Student: The target is an HTH iclR-type domain-containing protein from Stenotrophomonas, possibly just one domain of it.

Target sequence: MADAGIADGTATRILQLLQEGPGLAGELAAELQLPSNRVSSYLHQLAKTGRVQRAPFHGPDERPSVLWSLQVVVPHE

Starting nanobody: QVQLQESGGGLVQAGGSLRLSCAASGNIYGIFLMGWYRQAPGKEREFVAGIFLRGSTNYADSVKGRFTISRDNAKNTVYLQMNSLKPEDTAVYYCAVHATGETDPGELYDYWGQGTQVTVSS

Folding the sequences together gives this model.
Amino acid sequence: MADAGIADGTATRILQLLQEGPGLAGELAAELQLPSNRVSSYLHQLAKTGRVQRAPFHGPDERPSVLWSLQVVVPHE
Amino acid sequence: QVQLQESGGGLVQAGGSLRLSCAASGNIYGIFLMGWYRQAPGKEREFVAGIFLRGSTNYADSVKGRFTISRDNAKNTVYLQMNSLKPEDTAVYYCAVHATGETDPGELYDYWGQGTQVTVSS
């Protein structure tokens, strides 16, 4: 069951890392010393609550990836 | 926007070394990947090396073990240390920066330097 594990410190650490700039789930997971699939679960939950967003990205090896960043309020009109 | 300043190219004999630098300025927050591509005359531009914001690196197979990419976050500068250079490394080397948009991080942008010539003589 997905939980409100967002409040257990890991989600806060992810958000703090993303304040430095966007990142891949594997990159964030390495920094946190957690499995990538666990960090991905937190990222998807944060996206559901509007805290982060994702962009599709093809890296230098042309492998498809997902870039995660903090959610930005739409500023220009 | 992001502006790039490349330096460090030149002429070197085979087996020698060069260090390329690329400094990024402007709106640098969204930068998540920096690196180099190269293009030899008559060939397609090819990836050489890249480094993600938090230090994860990628290399083309042809340069693994000889080239090392690194970054200095305080200066927003990426370096390519090129050792054991071969004539086939001769190319124009382009710094590349990949960034999210200022107002929409779902938008991805690529910025390119002017290129610096590396020539390796035998």

Tutor: However plausible they look, all structures and binding effects here are computed, not measured.

Student: Numbering each chain sequentially, what happens with p.Phe32Tyr, p.Leu33Pro, p.Phe52Arg and p.Arg54Tyr in the nanobody?

Tutor: In CDR1, Phe32 touches target Pro22, Phe57 and Leu67, and Leu33 touches target Phe57 and Pro60. In CDR2, Phe52 meets target Leu24 and Phe57, while Arg54 hydrogen-bonds to the target backbone at Leu17, Gly21 and Pro22 and pairs with its Glu27. The combination is predicted to be very harmful. No reliable pose emerges, and no single change can be blamed.

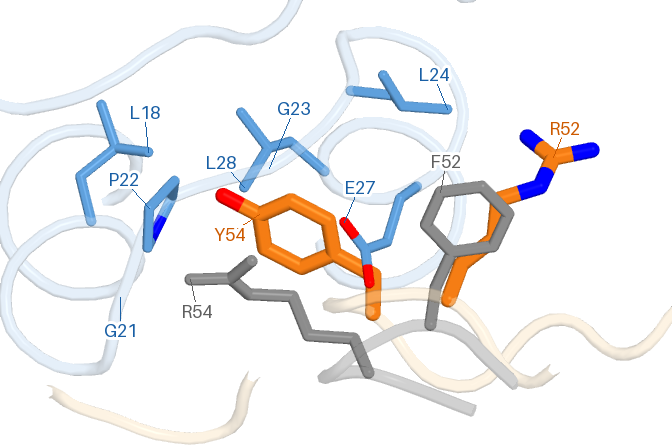
Changes p.Arg54Tyr and p.Phe52Arg overlaid on the parent's pose near target Gly21, Leu24 and Glu27, with old side chains gray, new ones orange and target residues blue. Only one of the repeated predictions is pictured each time, with dashes for its possible hydrogen bonds; a bond that most other predictions lack is treated as absent in the text.

Student: What about p.Tyr29Val, p.Phe32His and p.Arg54His?

Tutor: Besides the Phe32 and Arg54 contacts, this involves CDR1's Tyr29, which bonds to target Leu18's backbone and touches target Gly21. The candidate is far inferior by the score. Its placement is uncertain; histidine may lack arginine's reach and dependable charge.

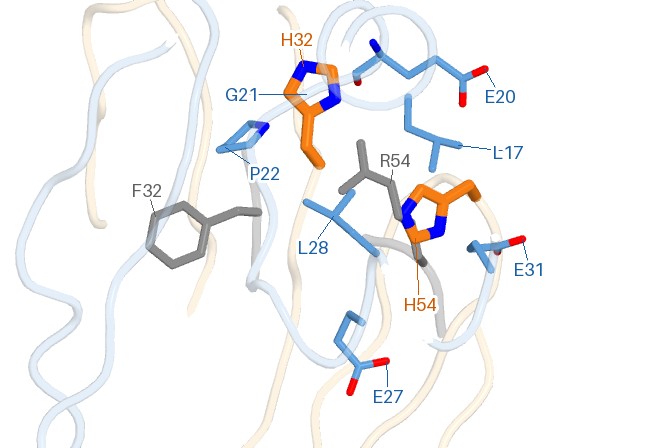
Changes p.Arg54His and p.Phe32His near target Pro22 and Glu27.

Student: And p.Gly30Arg alone?

Tutor: Gly30, in CDR1, only grazes target Pro22. Replacing it is predicted to be very harmful here. No convincing complex forms, which so faint a contact doesn't explain.

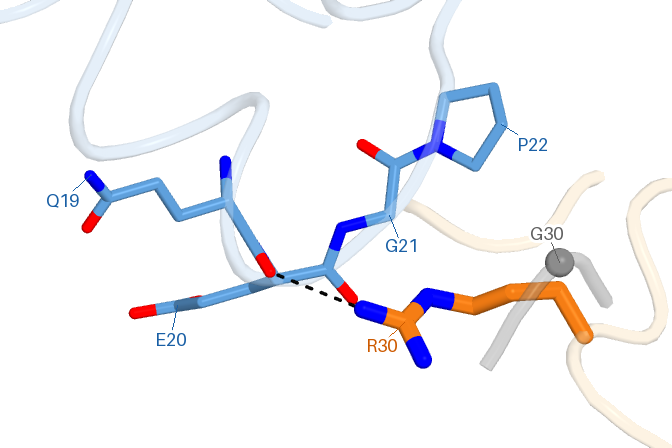
Change p.Gly30Arg near target Glu20, Gly21 and Pro22.

Student: How does p.Thr100Val fare?

Tutor: Thr100, in CDR3, rests against target Pro22. The change is predicted to be helpful, so this candidate becomes the parent. Valine keeps the contact, and trading a hydroxyl for a methyl at similar size probably suits the nonpolar proline ring.

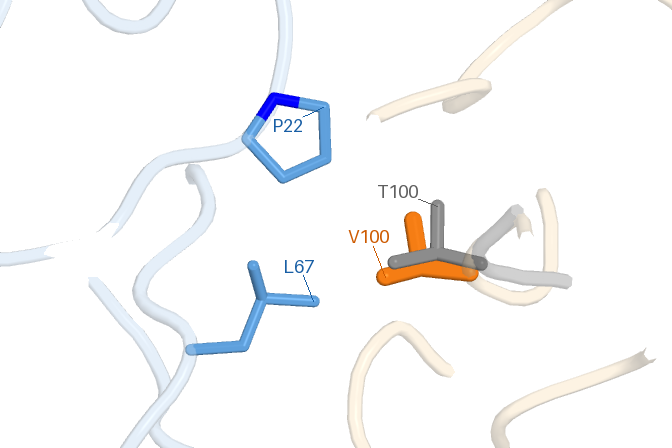
Change p.Thr100Val beside target Pro22 and Leu67.

Student: Suppose we add p.Phe32Tyr, p.Glu102Arg and p.Thr103Ser?

Tutor: Phe32 sits on its hydrophobic patch; in CDR3, Glu102 has no lasting contact and Thr103 brushes target Val72. By the score, this is inferior to the parent. Tyr32 gains a hydrogen bond to target Glu27 and Arg102 reaches target Val72, but Ser103 disengages and binder Phe52 leaves target Leu24. New contacts evidently need not bring a net gain.

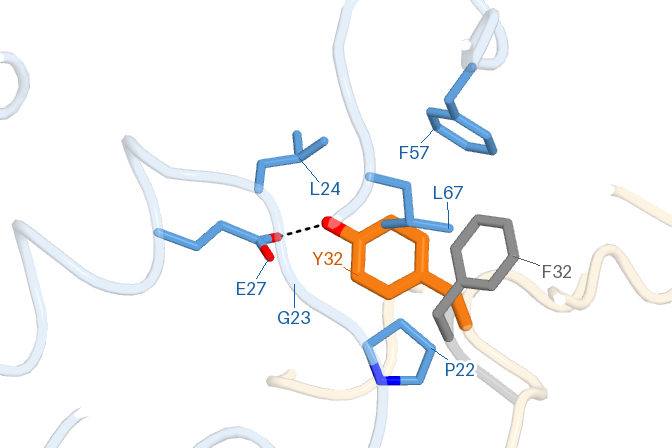
Change p.Phe32Tyr among target Pro22, Glu27, Phe57 and Leu67.

Student: What of p.Tyr29Phe, p.Gly30Asn, p.Arg54Tyr and p.Leu108Ile?

Tutor: In this parent, Tyr29 makes no steady contact, Gly30 skims target Pro22, Arg54 holds its bonds, and CDR3's Leu108 lies on target Ala55 and Phe57. The set is predicted to be harmful. Phe29 and Asn30 make only faint contact. Tyr54 keeps some backbone bonds but cannot form the salt bridge, and Ile108 loses target Ala55; either loss may matter.

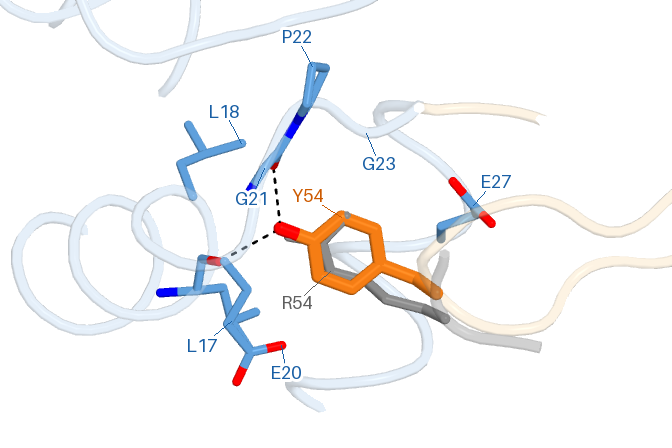
Change p.Arg54Tyr near target Leu17, Gly21 and Glu27.

Student: And p.Leu108Glu by itself?

Tutor: Leu108 covers target Ala55 and Phe57. This candidate is far inferior by the score and finds no dependable pose. Burying a negative charge against that nonpolar surface is probably costly.

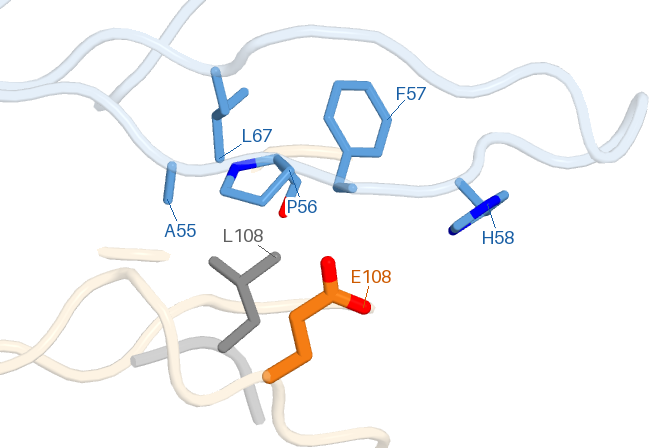
Change p.Leu108Glu near target Ala55, Pro56 and Phe57.

Student: What do p.Phe32Tyr, p.Arg54Tyr and p.Gly101Ser do together?

Tutor: Phe32 and Arg54 hold their usual contacts, while CDR3's Gly101 has no stable partner. The trio is predicted to be strongly harmful. Tyr32 bonds to target Glu27 and Ser101 stays free, but Tyr54 merely leans on target Glu27 and Glu31. Losing arginine's backbone bonds and salt bridge is the likeliest cause.

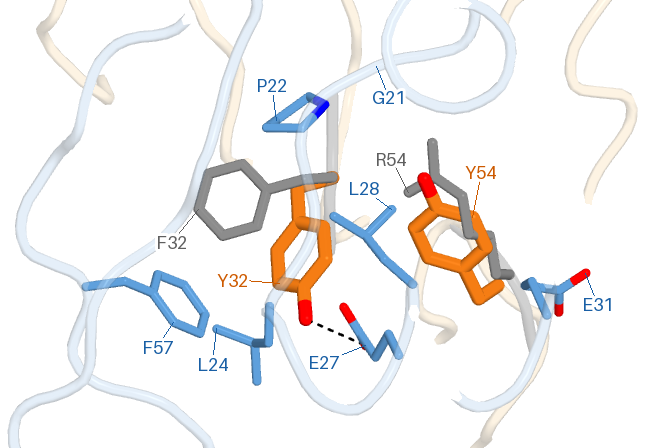
Changes p.Arg54Tyr and p.Phe32Tyr near target Pro22, Glu27 and Glu31.

Student: How about p.Gly30Arg, p.Phe32Tyr, p.Asn58Pro and p.Leu108Gln?

Tutor: Gly30 and CDR2's Asn58 lightly touch target Pro22 and Pro60 respectively; Phe32 and Leu108 both meet target Phe57. The result is superior by the score and becomes the parent. Tyr32 bonds to target Glu27, binder Arg54 moves its salt bridge to target Glu31, and neutral Gln108 bonds to target Pro56's backbone. Arg30, poor on its own, is tolerated with little contact, and Pro58 has no steady partner. The new polar bonds may help, but credit can't be divided.

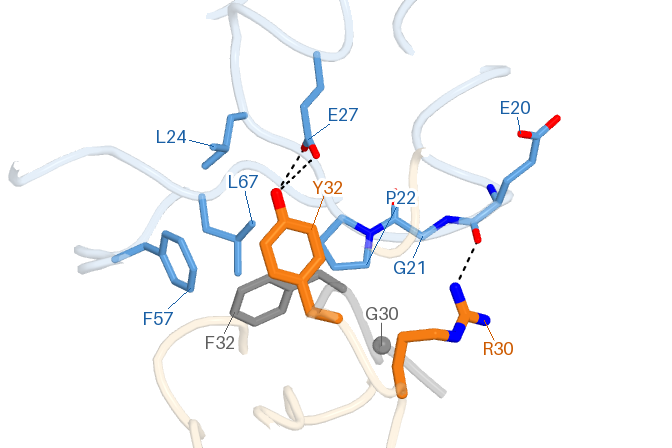
Changes p.Phe32Tyr and p.Gly30Arg near target Gly21, Pro22 and Glu27.

Student: From there, what about p.Arg30Thr, p.Val100Ile, p.Thr103Met and p.Gln108Met?

Tutor: Arg30 grazes target Gly21 and Pro22, and Val100 now touches target Leu67. Thr103 bonds through its backbone to target Gln53 and touches target Val72; Gln108 bonds to target Pro56. These changes are predicted to be harmful. Thr30, Ile100 and Met108 gain packing, but both hydrogen bonds vanish, which may outweigh it.

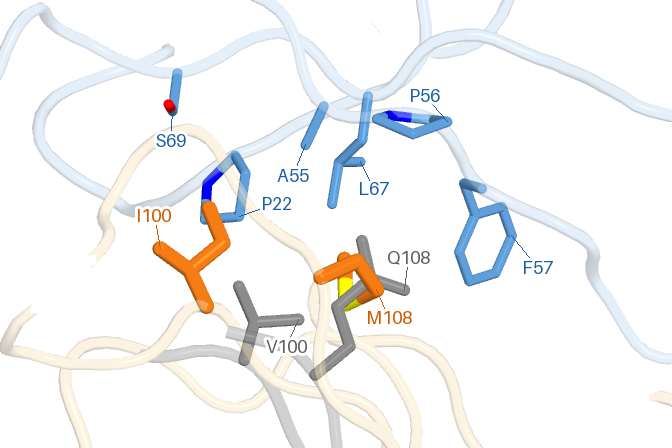
Changes p.Gln108Met and p.Val100Ile near target Pro22, Phe57 and Leu67.

Student: And p.Ser56Ile, p.His98Tyr and p.Pro105Thr?

Tutor: CDR2's Ser56 has no regular contact. In CDR3, His98 meets target Phe57, and Pro105 lies across target Gln53, Arg54, Ala55 and Ser69. The score puts this candidate as far inferior. Without a trustworthy pose, disturbed CDR3 packing is only a guess.

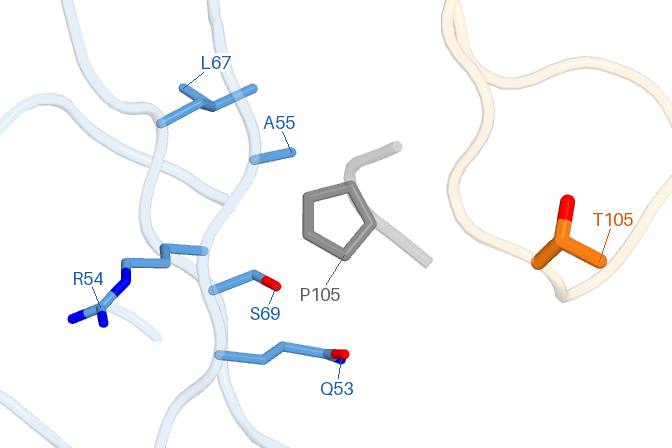
Change p.Pro105Thr overlaid on the parent's pose near target Gln53, Ala55 and Ser69.

Student: What comes of p.Phe52Tyr, p.Pro105Leu and p.Gly106Leu?

Tutor: Phe52 now touches target Phe57 and Pro60, Pro105 lies on the target's strands, and neighbouring Gly106 hardly reaches target Ala55. Together they are predicted to be helpful, giving a new parent. Leu105 extends the packing to target Leu67 and Trp68 and forms a backbone bond to target Gln53. Leu106 covers target Ala55, while Tyr52 keeps only target Phe57. Fuller coverage of the strands probably helps, though no change is isolated.

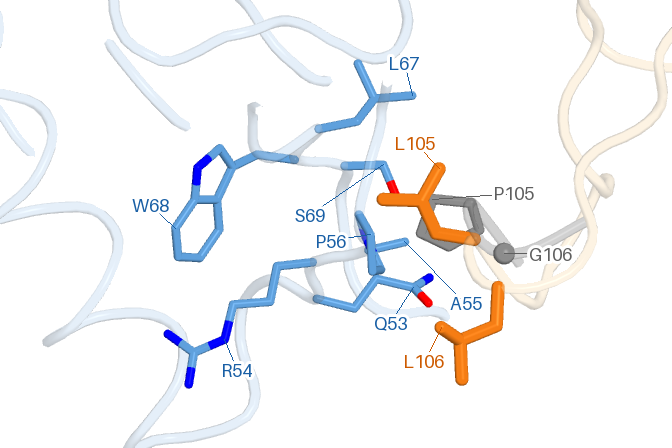
Changes p.Pro105Leu and p.Gly106Leu against target Gln53, Ala55, Leu67 and Trp68.

Student: Then p.Leu33Gln, p.Arg54Lys and p.Leu106Lys?

Tutor: Leu33 touches target Pro60, Arg54 bonds to the target's backbone and Glu31, and Leu106 covers target Ala55. This combination is predicted to be very harmful. Gln33 keeps its contact, but Lys106 barely does, and Lys54 loses the salt bridge and the bond to target Pro22. Positive charge alone seems a poor substitute for arginine's broad hydrogen-bonding group.

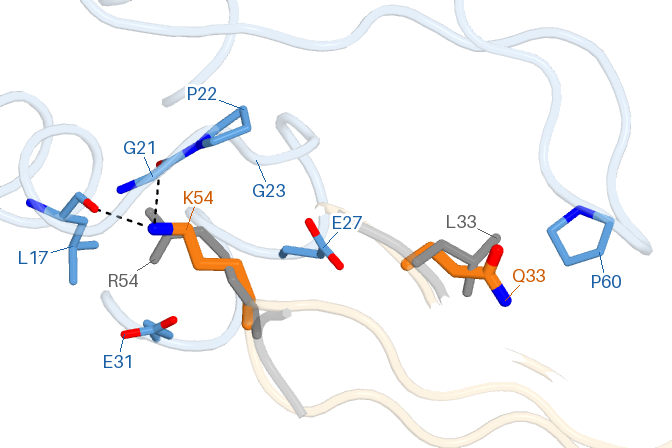
Changes p.Arg54Lys and p.Leu33Gln near target Leu17, Glu31 and Pro60.

Student: What does p.Tyr32Val do?

Tutor: Tyr32 contacts target Pro22, Phe57 and Leu67 and bonds to target Glu27. Valine is far inferior by the score. It keeps only target Phe57 and Leu67, apparently too short to span the site and with no hydroxyl to offer.

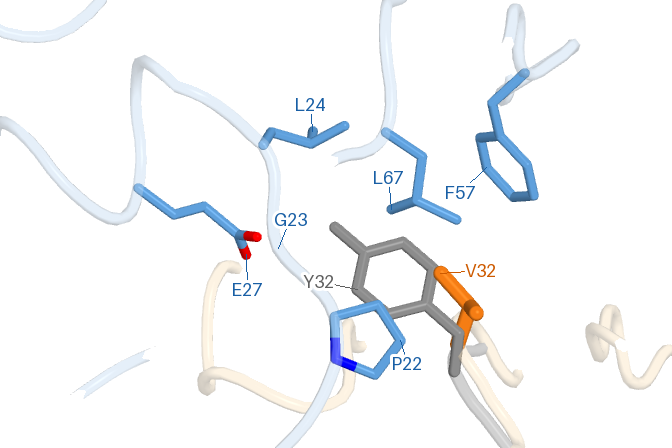
Change p.Tyr32Val among target Pro22, Glu27, Phe57 and Leu67.

Student: And p.Tyr32Val with p.Tyr52Ser and p.Leu105Glu?

Tutor: Both tyrosines touch target Phe57, and Leu105 spreads over the strands. A large harmful effect is predicted. No credible pose remains, plausibly because aromatic packing is stripped away while a charge lands near target Leu67 and Trp68.

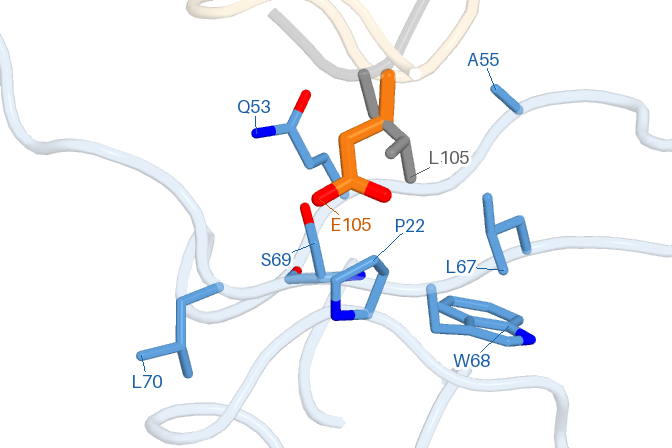
Change p.Leu105Glu overlaid on the parent's pose near target Ala55, Leu67 and Trp68.

Student: What about p.Tyr32Trp?

Tutor: Tyr32, again, links the hydrophobic patch to target Glu27. Tryptophan is predicted to be very harmful. It retains target Pro22, Phe57 and Leu67 but loses the Glu27 bond, suggesting that bulk cannot replace a well-placed hydroxyl.

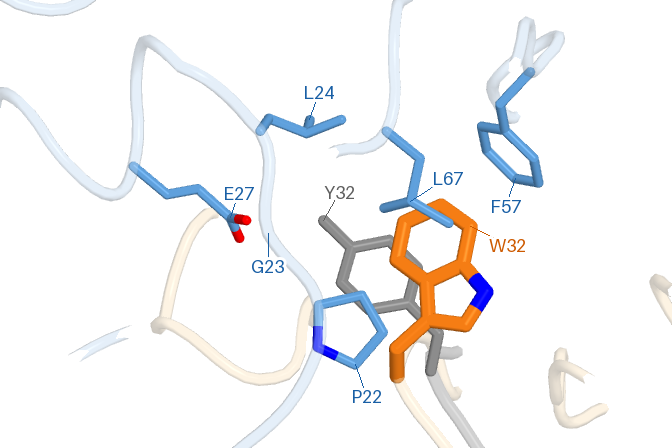
Change p.Tyr32Trp near target Pro22, Glu27 and Phe57.

Student: And p.Arg54Asn?

Tutor: Binder Arg54 bonds to the backbone of target Leu17, Gly21 and Pro22 and pairs with target Glu31. By the score, asparagine is far inferior. The pose becomes unreliable, probably because a short, neutral side chain cannot bridge those partners.

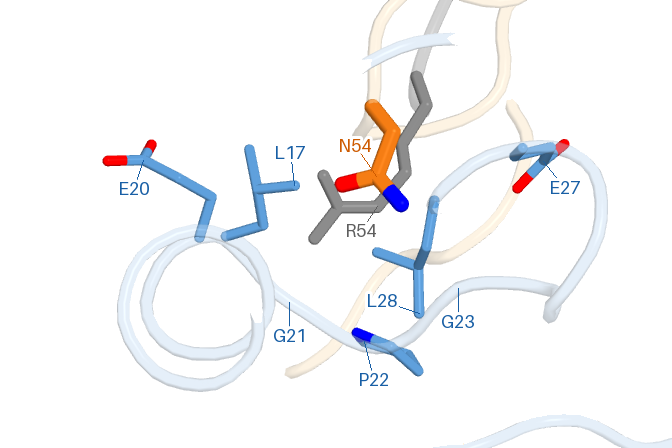
Change p.Arg54Asn near target Leu17, Gly21, Pro22 and Glu27.

Student: How do p.Val100Met, p.Glu102Met, p.Thr103Ile and p.Leu105Thr fare?

Tutor: Val100 grazes target Pro22 and Leu67, and Glu102 grazes target Val72; Thr103 and Leu105 both bond to target Gln53. The candidate is inferior by the score. Met100 rests on target Pro22, but Met102 disengages, both Gln53 bonds go, and Thr105 scarcely touches the strands. Binder Leu106 and Gln108 lose contacts too, suggesting CDR3 has loosened.

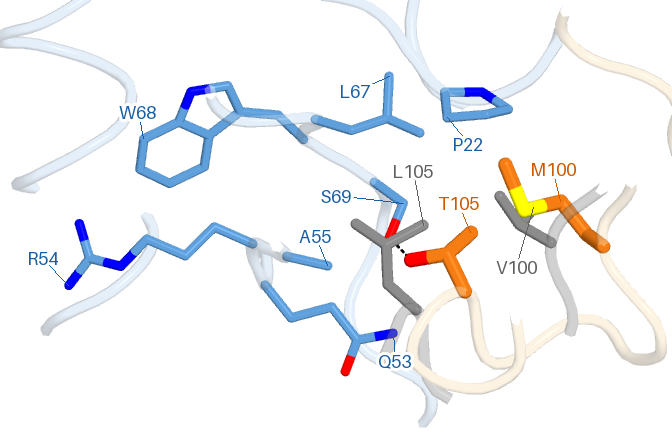
Changes p.Leu105Thr and p.Val100Met near target Pro22, Gln53 and Leu67.

Student: Which design comes out best overall?

Tutor: The one carrying p.Gly30Arg, p.Phe32Tyr, p.Phe52Tyr, p.Asn58Pro, p.Thr100Val, p.Pro105Leu, p.Gly106Leu and p.Leu108Gln. It is far superior to the start by the score, with a confidently predicted interface.

Final nanobody: QVQLQESGGGLVQAGGSLRLSCAASGNIYRIYLMGWYRQAPGKEREFVAGIYLRGSTPYADSVKGRFTISRDNAKNTVYLQMNSLKPEDTAVYYCAVHAVGETDLLEQYDYWGQGTQVTVSS

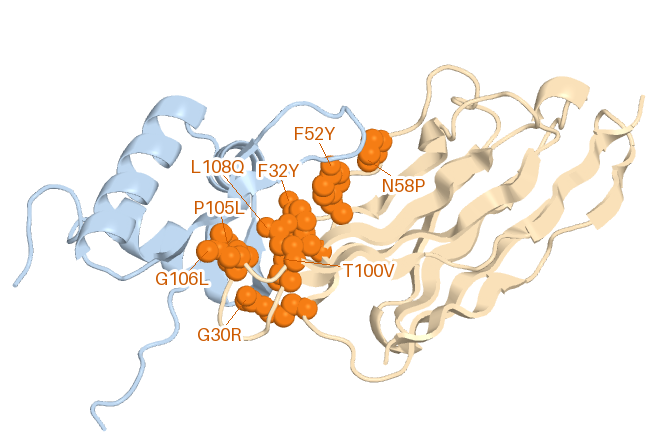
The final complex, with the target pale blue, the binder pale orange and side chains that differ from the start as orange spheres.

Student: So what does this target want from a binder?

Tutor: The predictions favor arginine at binder position 54, bonding to the target backbone at Leu17, Gly21 and Pro22 with a glutamate nearby. In the final setting they favor tyrosine at 32, joining the target's Pro22, Phe57 and Leu67 patch to its Glu27, and a small nonpolar valine at 100.

Less certainly, because these changes come in groups, they favor leucines at 105 and 106 over the target's strands, Thr103 bonding to target Gln53, neutral Gln108 bonding to target Pro56, and an aromatic ring at 52 against target Phe57. They argue against replacing binder Arg54, shrinking or enlarging Tyr32, putting glutamate at 108, and trading CDR3's hydrogen bonds for extra hydrophobic bulk.